# Side-chain swaps in a minibinder for an ECF-type sigma factor

The starting design was a 69-residue helical minibinder aimed at an RNA polymerase ECF-type sigma factor from Bacteroidaceae. Every structure and outcome here was computed, and none was measured.

Target: METFDEKQLLKAISEGDEKAFKTFFLYYYPRIKGFINGLLQSQEEAEDLSQDIFLTLWNNRSSLHTINNLKPYLFRISKNAVYRHIERALLFRNYQQKETEKYSPPQESNETDDTIHLKELELLVTMVVEKMPPQRQKIYKMSRESGMNNEEIARELGINKRTVENHLSQALTDIRKILFITFILFF

Starting design: MFEELLENVEDPFDLREIFPKLFKNVKSNEEFFEFLELYKEVKKELFGLSEEQEKKFESYMRFMKRVLQ

The binder's F23, F32, F35, L36, Y39 and F57 gathered around the target's hydrophobic C-terminal stretch, from R176 to F187. Its fourth helix also lay against target L118, L121 and V125, while its D11 and F13 reached target K71 and F75. Each mutant was built on the best design so far and compared with it.

## N29->Y and F35->E

Binder N29 hydrogen-bonded to target R176, and binder F35 rested on target F180. Here the swaps sharply lowered predicted binding. No reliable pose emerged, perhaps because glutamate put a charge beside a hydrophobic ring.

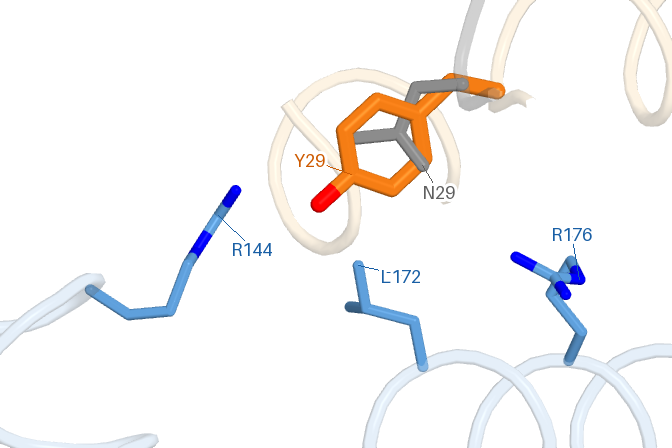
N29->Y near target R144, L172 and R176, with the old side chain gray, the new one orange and target residues blue. Dashes in these pictures mark polar contacts in a single prediction; the discussion ignores those that don't recur across predictions.

## L15->F and L36->K

Binder L15 grazed target I184, and L36 sat against target F183. This mutant was likely to bind far less avidly than the starting design. The model could not place it confidently, and burying a lysine is one plausible cause.

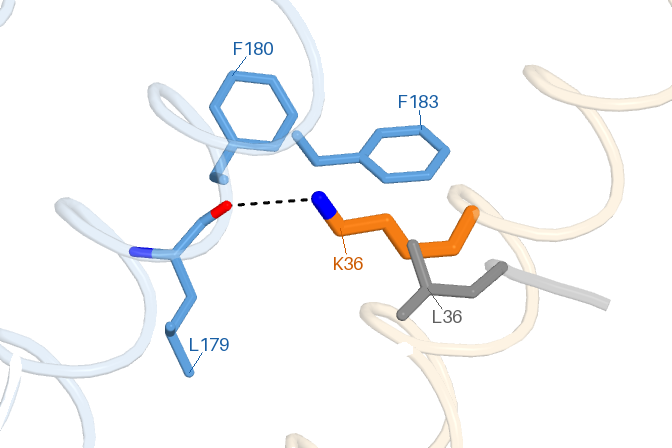
L36->K beside target L179, F180 and F183.

## F32->K and F57->M

Binder F32 lay across target R176, L179 and F180, while F57 met target F183 and F187. Predicted affinity worsened greatly. The pose was uncertain, possibly because two rings had left the hydrophobic interface at once.

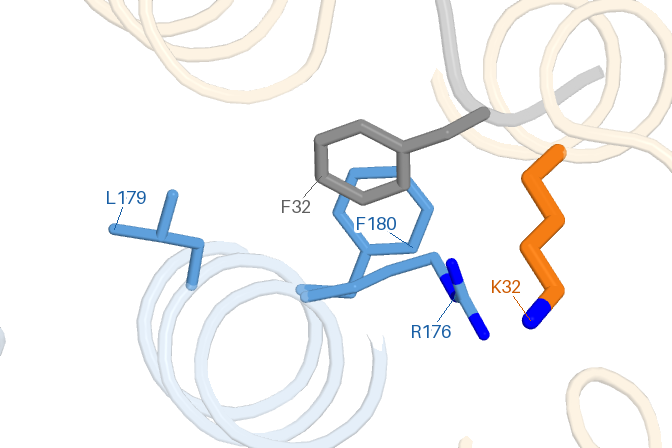
F32->K beside target R176, L179 and F180.

## K27->E and L36->F

Binder K27 brushed target R176, and L36 contacted target F183. Modelled binding deteriorated. E27 made a backbone hydrogen bond to target R176 and F36 kept the leucine's partner, so the contacts do not explain the drop.

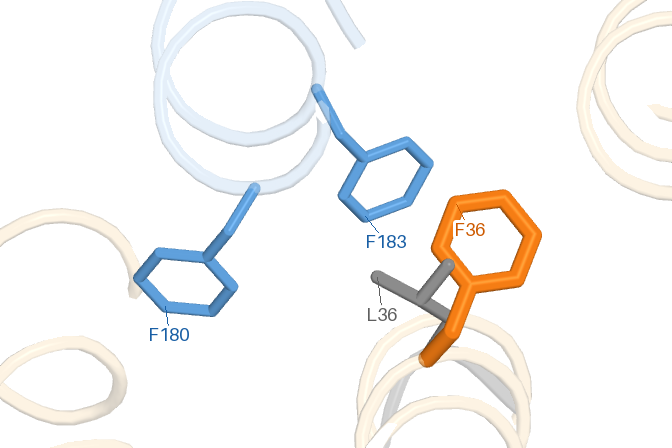
L36->F beside target F180 and F183.

## P12->I and Y60->N

Binder P12 had no lasting target contact. Y60 hydrogen-bonded to the target's I116 backbone and touched its L118, L121 and F187. Here predicted binding held steady. N60 touched only target F183, and a salt bridge from binder E17 to target R31 may have helped compensate.

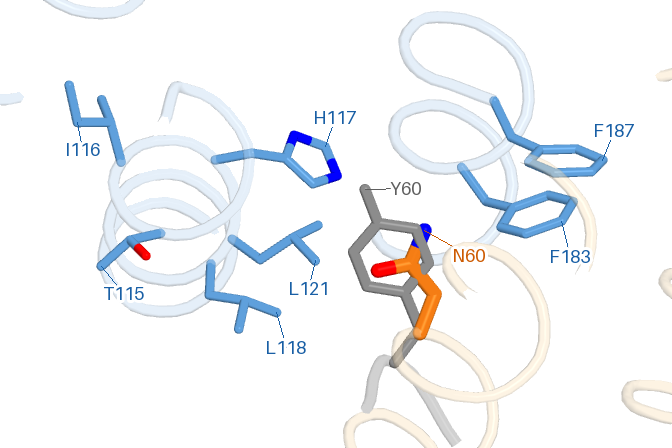
Y60->N among target I116, L118, L121, F183 and F187.

## F13->L and F32->N

Binder F13 leaned on target F75, and F32 covered target R176, L179 and F180. The mutant was expected to bind much less avidly. It had no dependable pose, perhaps because smaller side chains left both patches poorly filled.

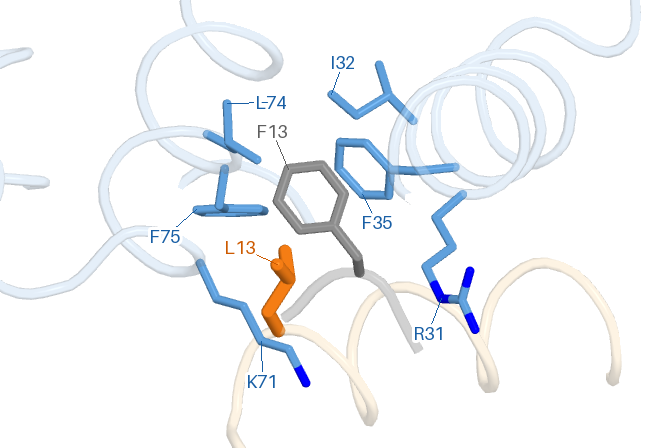
F13->L near target I32, F35 and F75.

## N29->Q and F35->S

These swaps revisited the binder's hydrogen bond to target R176 and its ring against target F180. Predicted affinity was maintained. Q29 only skimmed target L172 and R176, and S35 made no steady contact, suggesting that neither original interaction was essential.

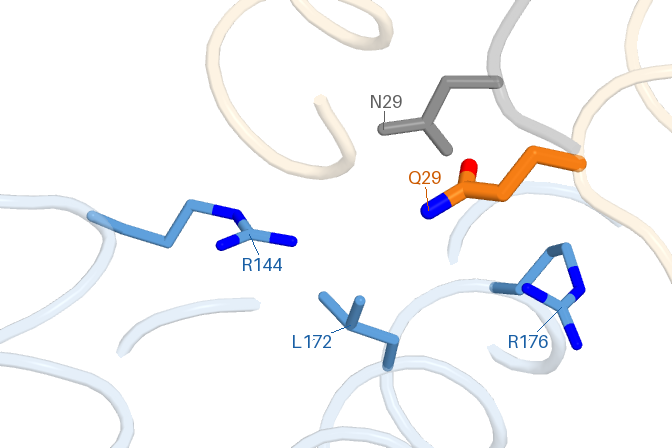
N29->Q near target R144, L172 and R176.

## F23->L and Y39->L

Binder F23 touched target R176, K177 and F180, and Y39 touched target F183 and I184. Computed binding deteriorated badly. No convincing pose was found, so leucine may be a poor substitute for a flat ring at either or both sites.

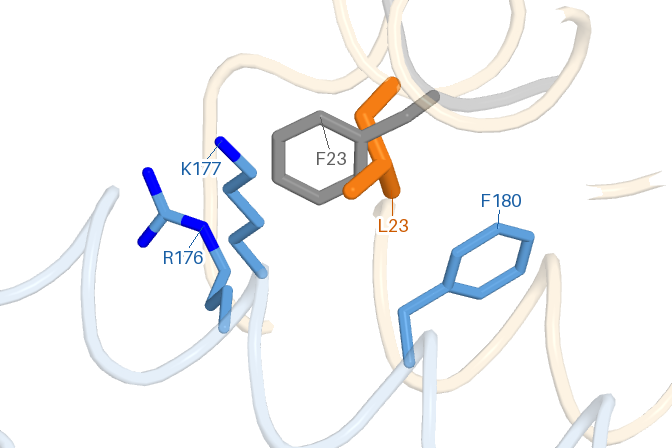
F23->L beside target R176, K177 and F180.

## F23->M and F32->W

Both binder phenylalanines bore on target R176 and F180. Here predicted binding fell steeply. The complex could not be modelled with confidence. Tryptophan may have been too bulky, or methionine too flexible.

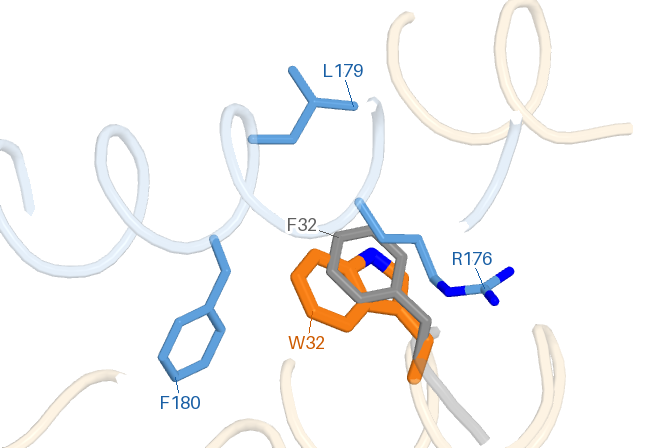
F32->W beside target R176, L179 and F180.

## D11->N and S28->A

Binder D11 formed a salt bridge with target K71, and S28 just reached target R176. This mutant was likely to bind far more weakly. A28 kept its glancing contact, while neutral N11 lost the bridge and only brushed target R31, which suggests that the charge mattered.

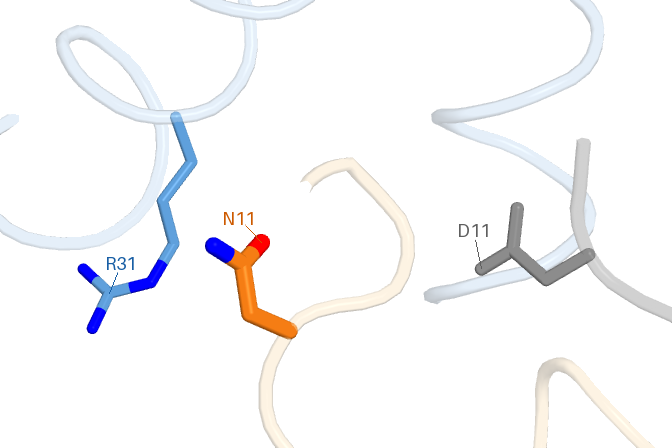
D11->N near target R31, with the earlier binder overlaid.

## F35->I and K56->G

Binder F35 rested on target F180, and K56 grazed target T115. Expected affinity stayed about level. I35 and G56 made only faint contacts, with target F180 and F187 respectively, so both positions appeared peripheral.

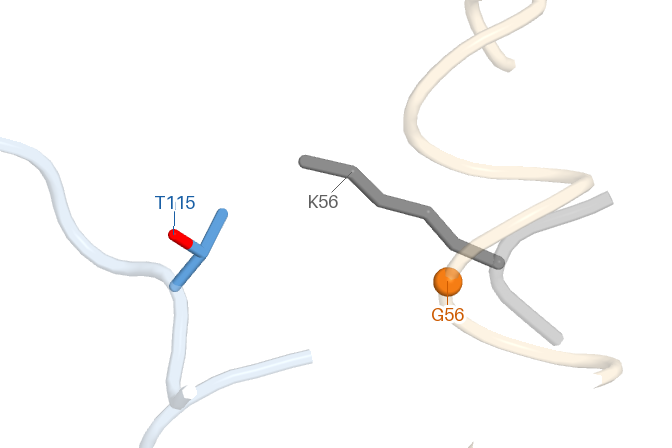
K56->G near target T115.

## P20->A and Y60->F

Binder P20 made no steady target contact, while Y60 touched the target's I116 backbone, L118, L121 and F187. Predicted binding improved, and both swaps were carried forward.

A20 now met target F180, and F60, lacking the hydroxyl, settled against target L121, F183 and F187. Alanine may have steadied helix 2, and phenylalanine may suit this oily pocket, but their contributions cannot be separated.

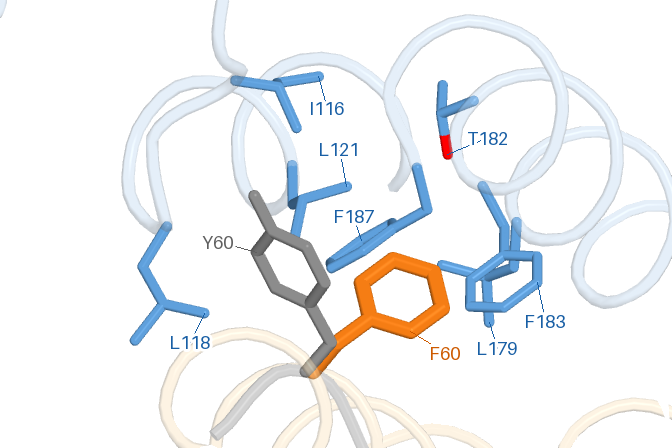
Y60->F among target I116, L118, L121, F183 and F187.

## F35->L and L68->V

Binder F35 contacted target F180. L68 touched target L172, I175, R176 and L179, and its backbone hydrogen-bonded to target R144. Here modelled binding barely changed. L35 just grazed its partner and V68 kept only the hydrogen bond, so the lost packing seemed dispensable.

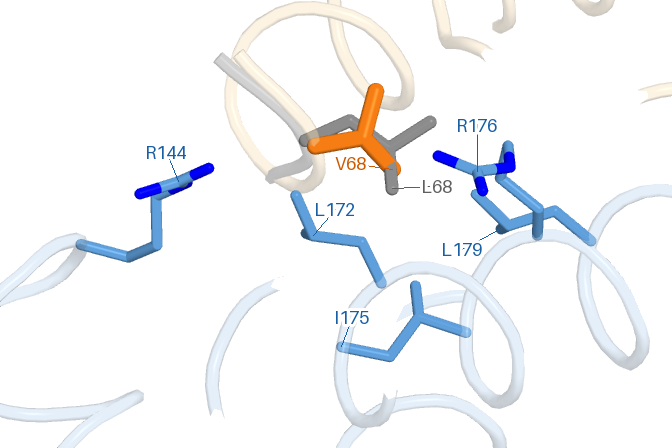
L68->V near target R144, L172, I175, R176 and L179.

## R16->K and F23->H

Binder R16 lay against target I184 and hydrogen-bonded to its backbone, while F23 touched target K177 and F180. The mutant was predicted to bind far more avidly than the best design so far, and both swaps were kept.

K16 retained the arginine's contacts and added target F75. H23 stayed on target F180 and gained a hydrogen bond to target Q41, as a ring with polar nitrogens can. Binder F13 also picked up target I32 and F35. Together, the swaps probably seated helix 2 more snugly.

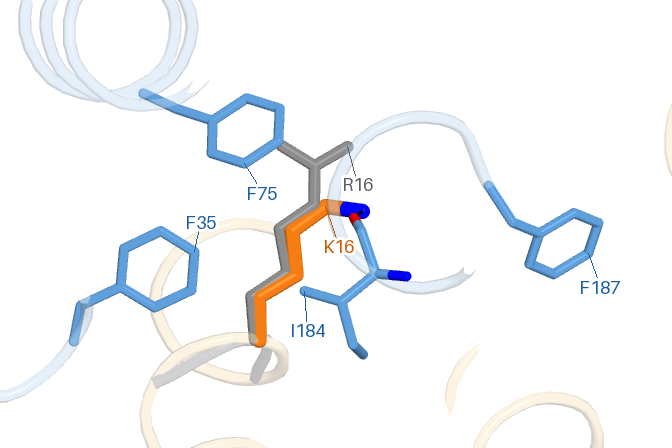
R16->K near target F35, F75, I184 and F187, with the earlier binder overlaid.

## L36->F and K56->W

Binder L36 now touched target F180 and F183, and K56 touched target F187. Predicted affinity worsened. F36 kept its partners and W56 added target I116 and F183, but binder D14 and E17 lost their salt bridges to target R31. The extra bulk may have nudged helix 2 out of place.

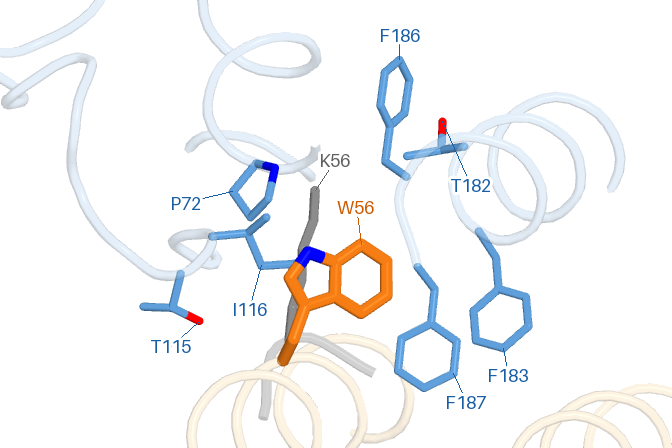
K56->W near target I116, F183 and F187, with the earlier binder overlaid.

## F32->A and F60->Y

Binder F32 spanned target R176, L179 and F180, and F60 met target L121 and F183. Computed binding deteriorated sharply. Y60 regained its hydrogen bond to the target's I116 backbone, but A32 lost target L179. Since the starting design accommodated Y60, the gap at position 32 is the likelier cause.

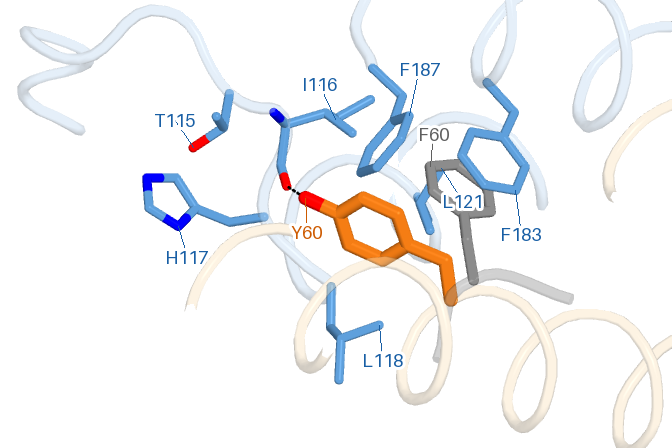
F60->Y among target I116, L118, L121, F183 and F187.

## D14->N and F57->Y

Binder D14 formed salt bridges with target R31 and K71, and F57 sat against target F183 and F187. Here predicted binding dropped heavily. Y57 added a hydrogen bond to the target's F187 backbone, but N14 lost steady contact and the pose shifted. Removing the charge plausibly unmoored helix 2.

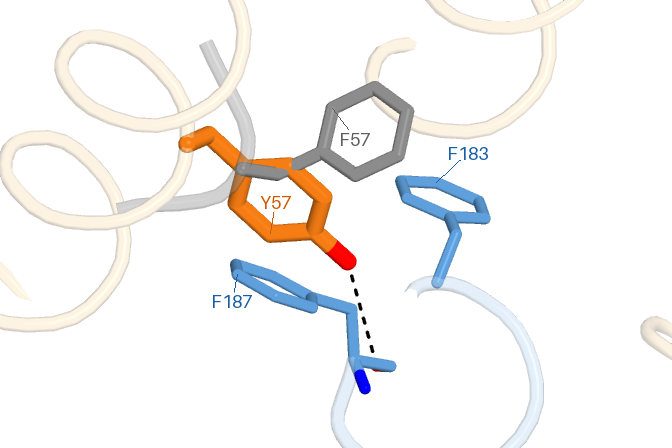
F57->Y beside target F183 and F187.

## K16->Y and Y39->H

Binder K16 touched target F75 and I184, hydrogen-bonding to the latter's backbone. Y39 spanned target F183, I184 and F187. This mutant was expected to bind much less avidly. Y16 reached target F35 but lost the hydrogen bond, H39 kept only target F183, and binder D14 and E17 each lost a salt bridge. Either swap could have loosened the fit.

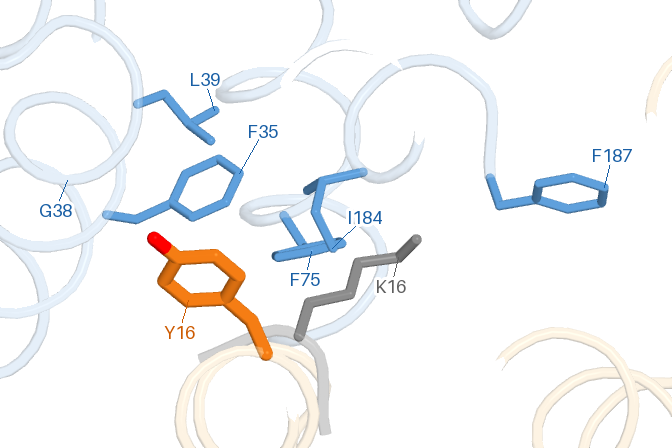
K16->Y near target F35, F75, I184 and F187.

## The final design and what the target wants

The best design carried R16->K, P20->A, F23->H and Y60->F. It had a confidently modelled interface and was predicted to bind far better than the starting design.

Final design: MFEELLENVEDPFDLKEIFAKLHKNVKSNEEFFEFLELYKEVKKELFGLSEEQEKKFESFMRFMKRVLQ

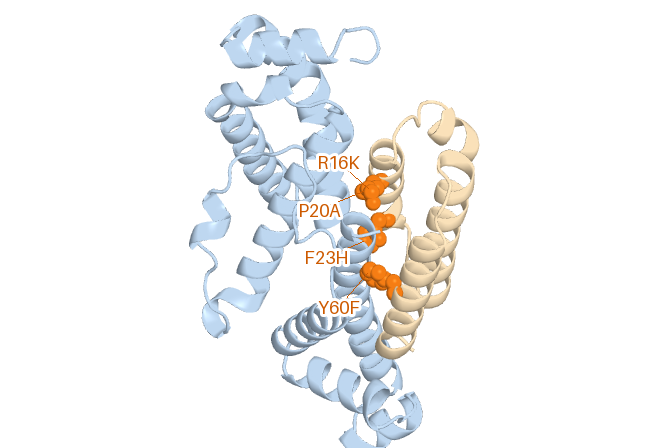
The final complex, with the target pale blue, the binder pale orange and changed side chains as orange spheres.

The predictions favor a closely fitted hydrophobic cover for target L179, F180, F183, I184 and F187, supplied by binder F32, L36, Y39, F57 and F60. Every mutant that changed position 32, 36, 39 or 57 fared worse, although swaps always came in pairs, so individual blame is uncertain.

On the neighboring surface, they favor binder F13 against target I32, F35 and F75, with acidic D11, D14 and E17 near target R31 and K71. Helix 2 did best with lysine at 16, a small alanine at 20 and a ring at 23 that could hydrogen-bond to target Q41.

Binder positions 35 and 68 tolerated smaller uncharged side chains. The changes to avoid, by these predictions, are putting charge into the hydrophobic patch, resizing F32, enlarging L36 and neutralizing D11 or D14.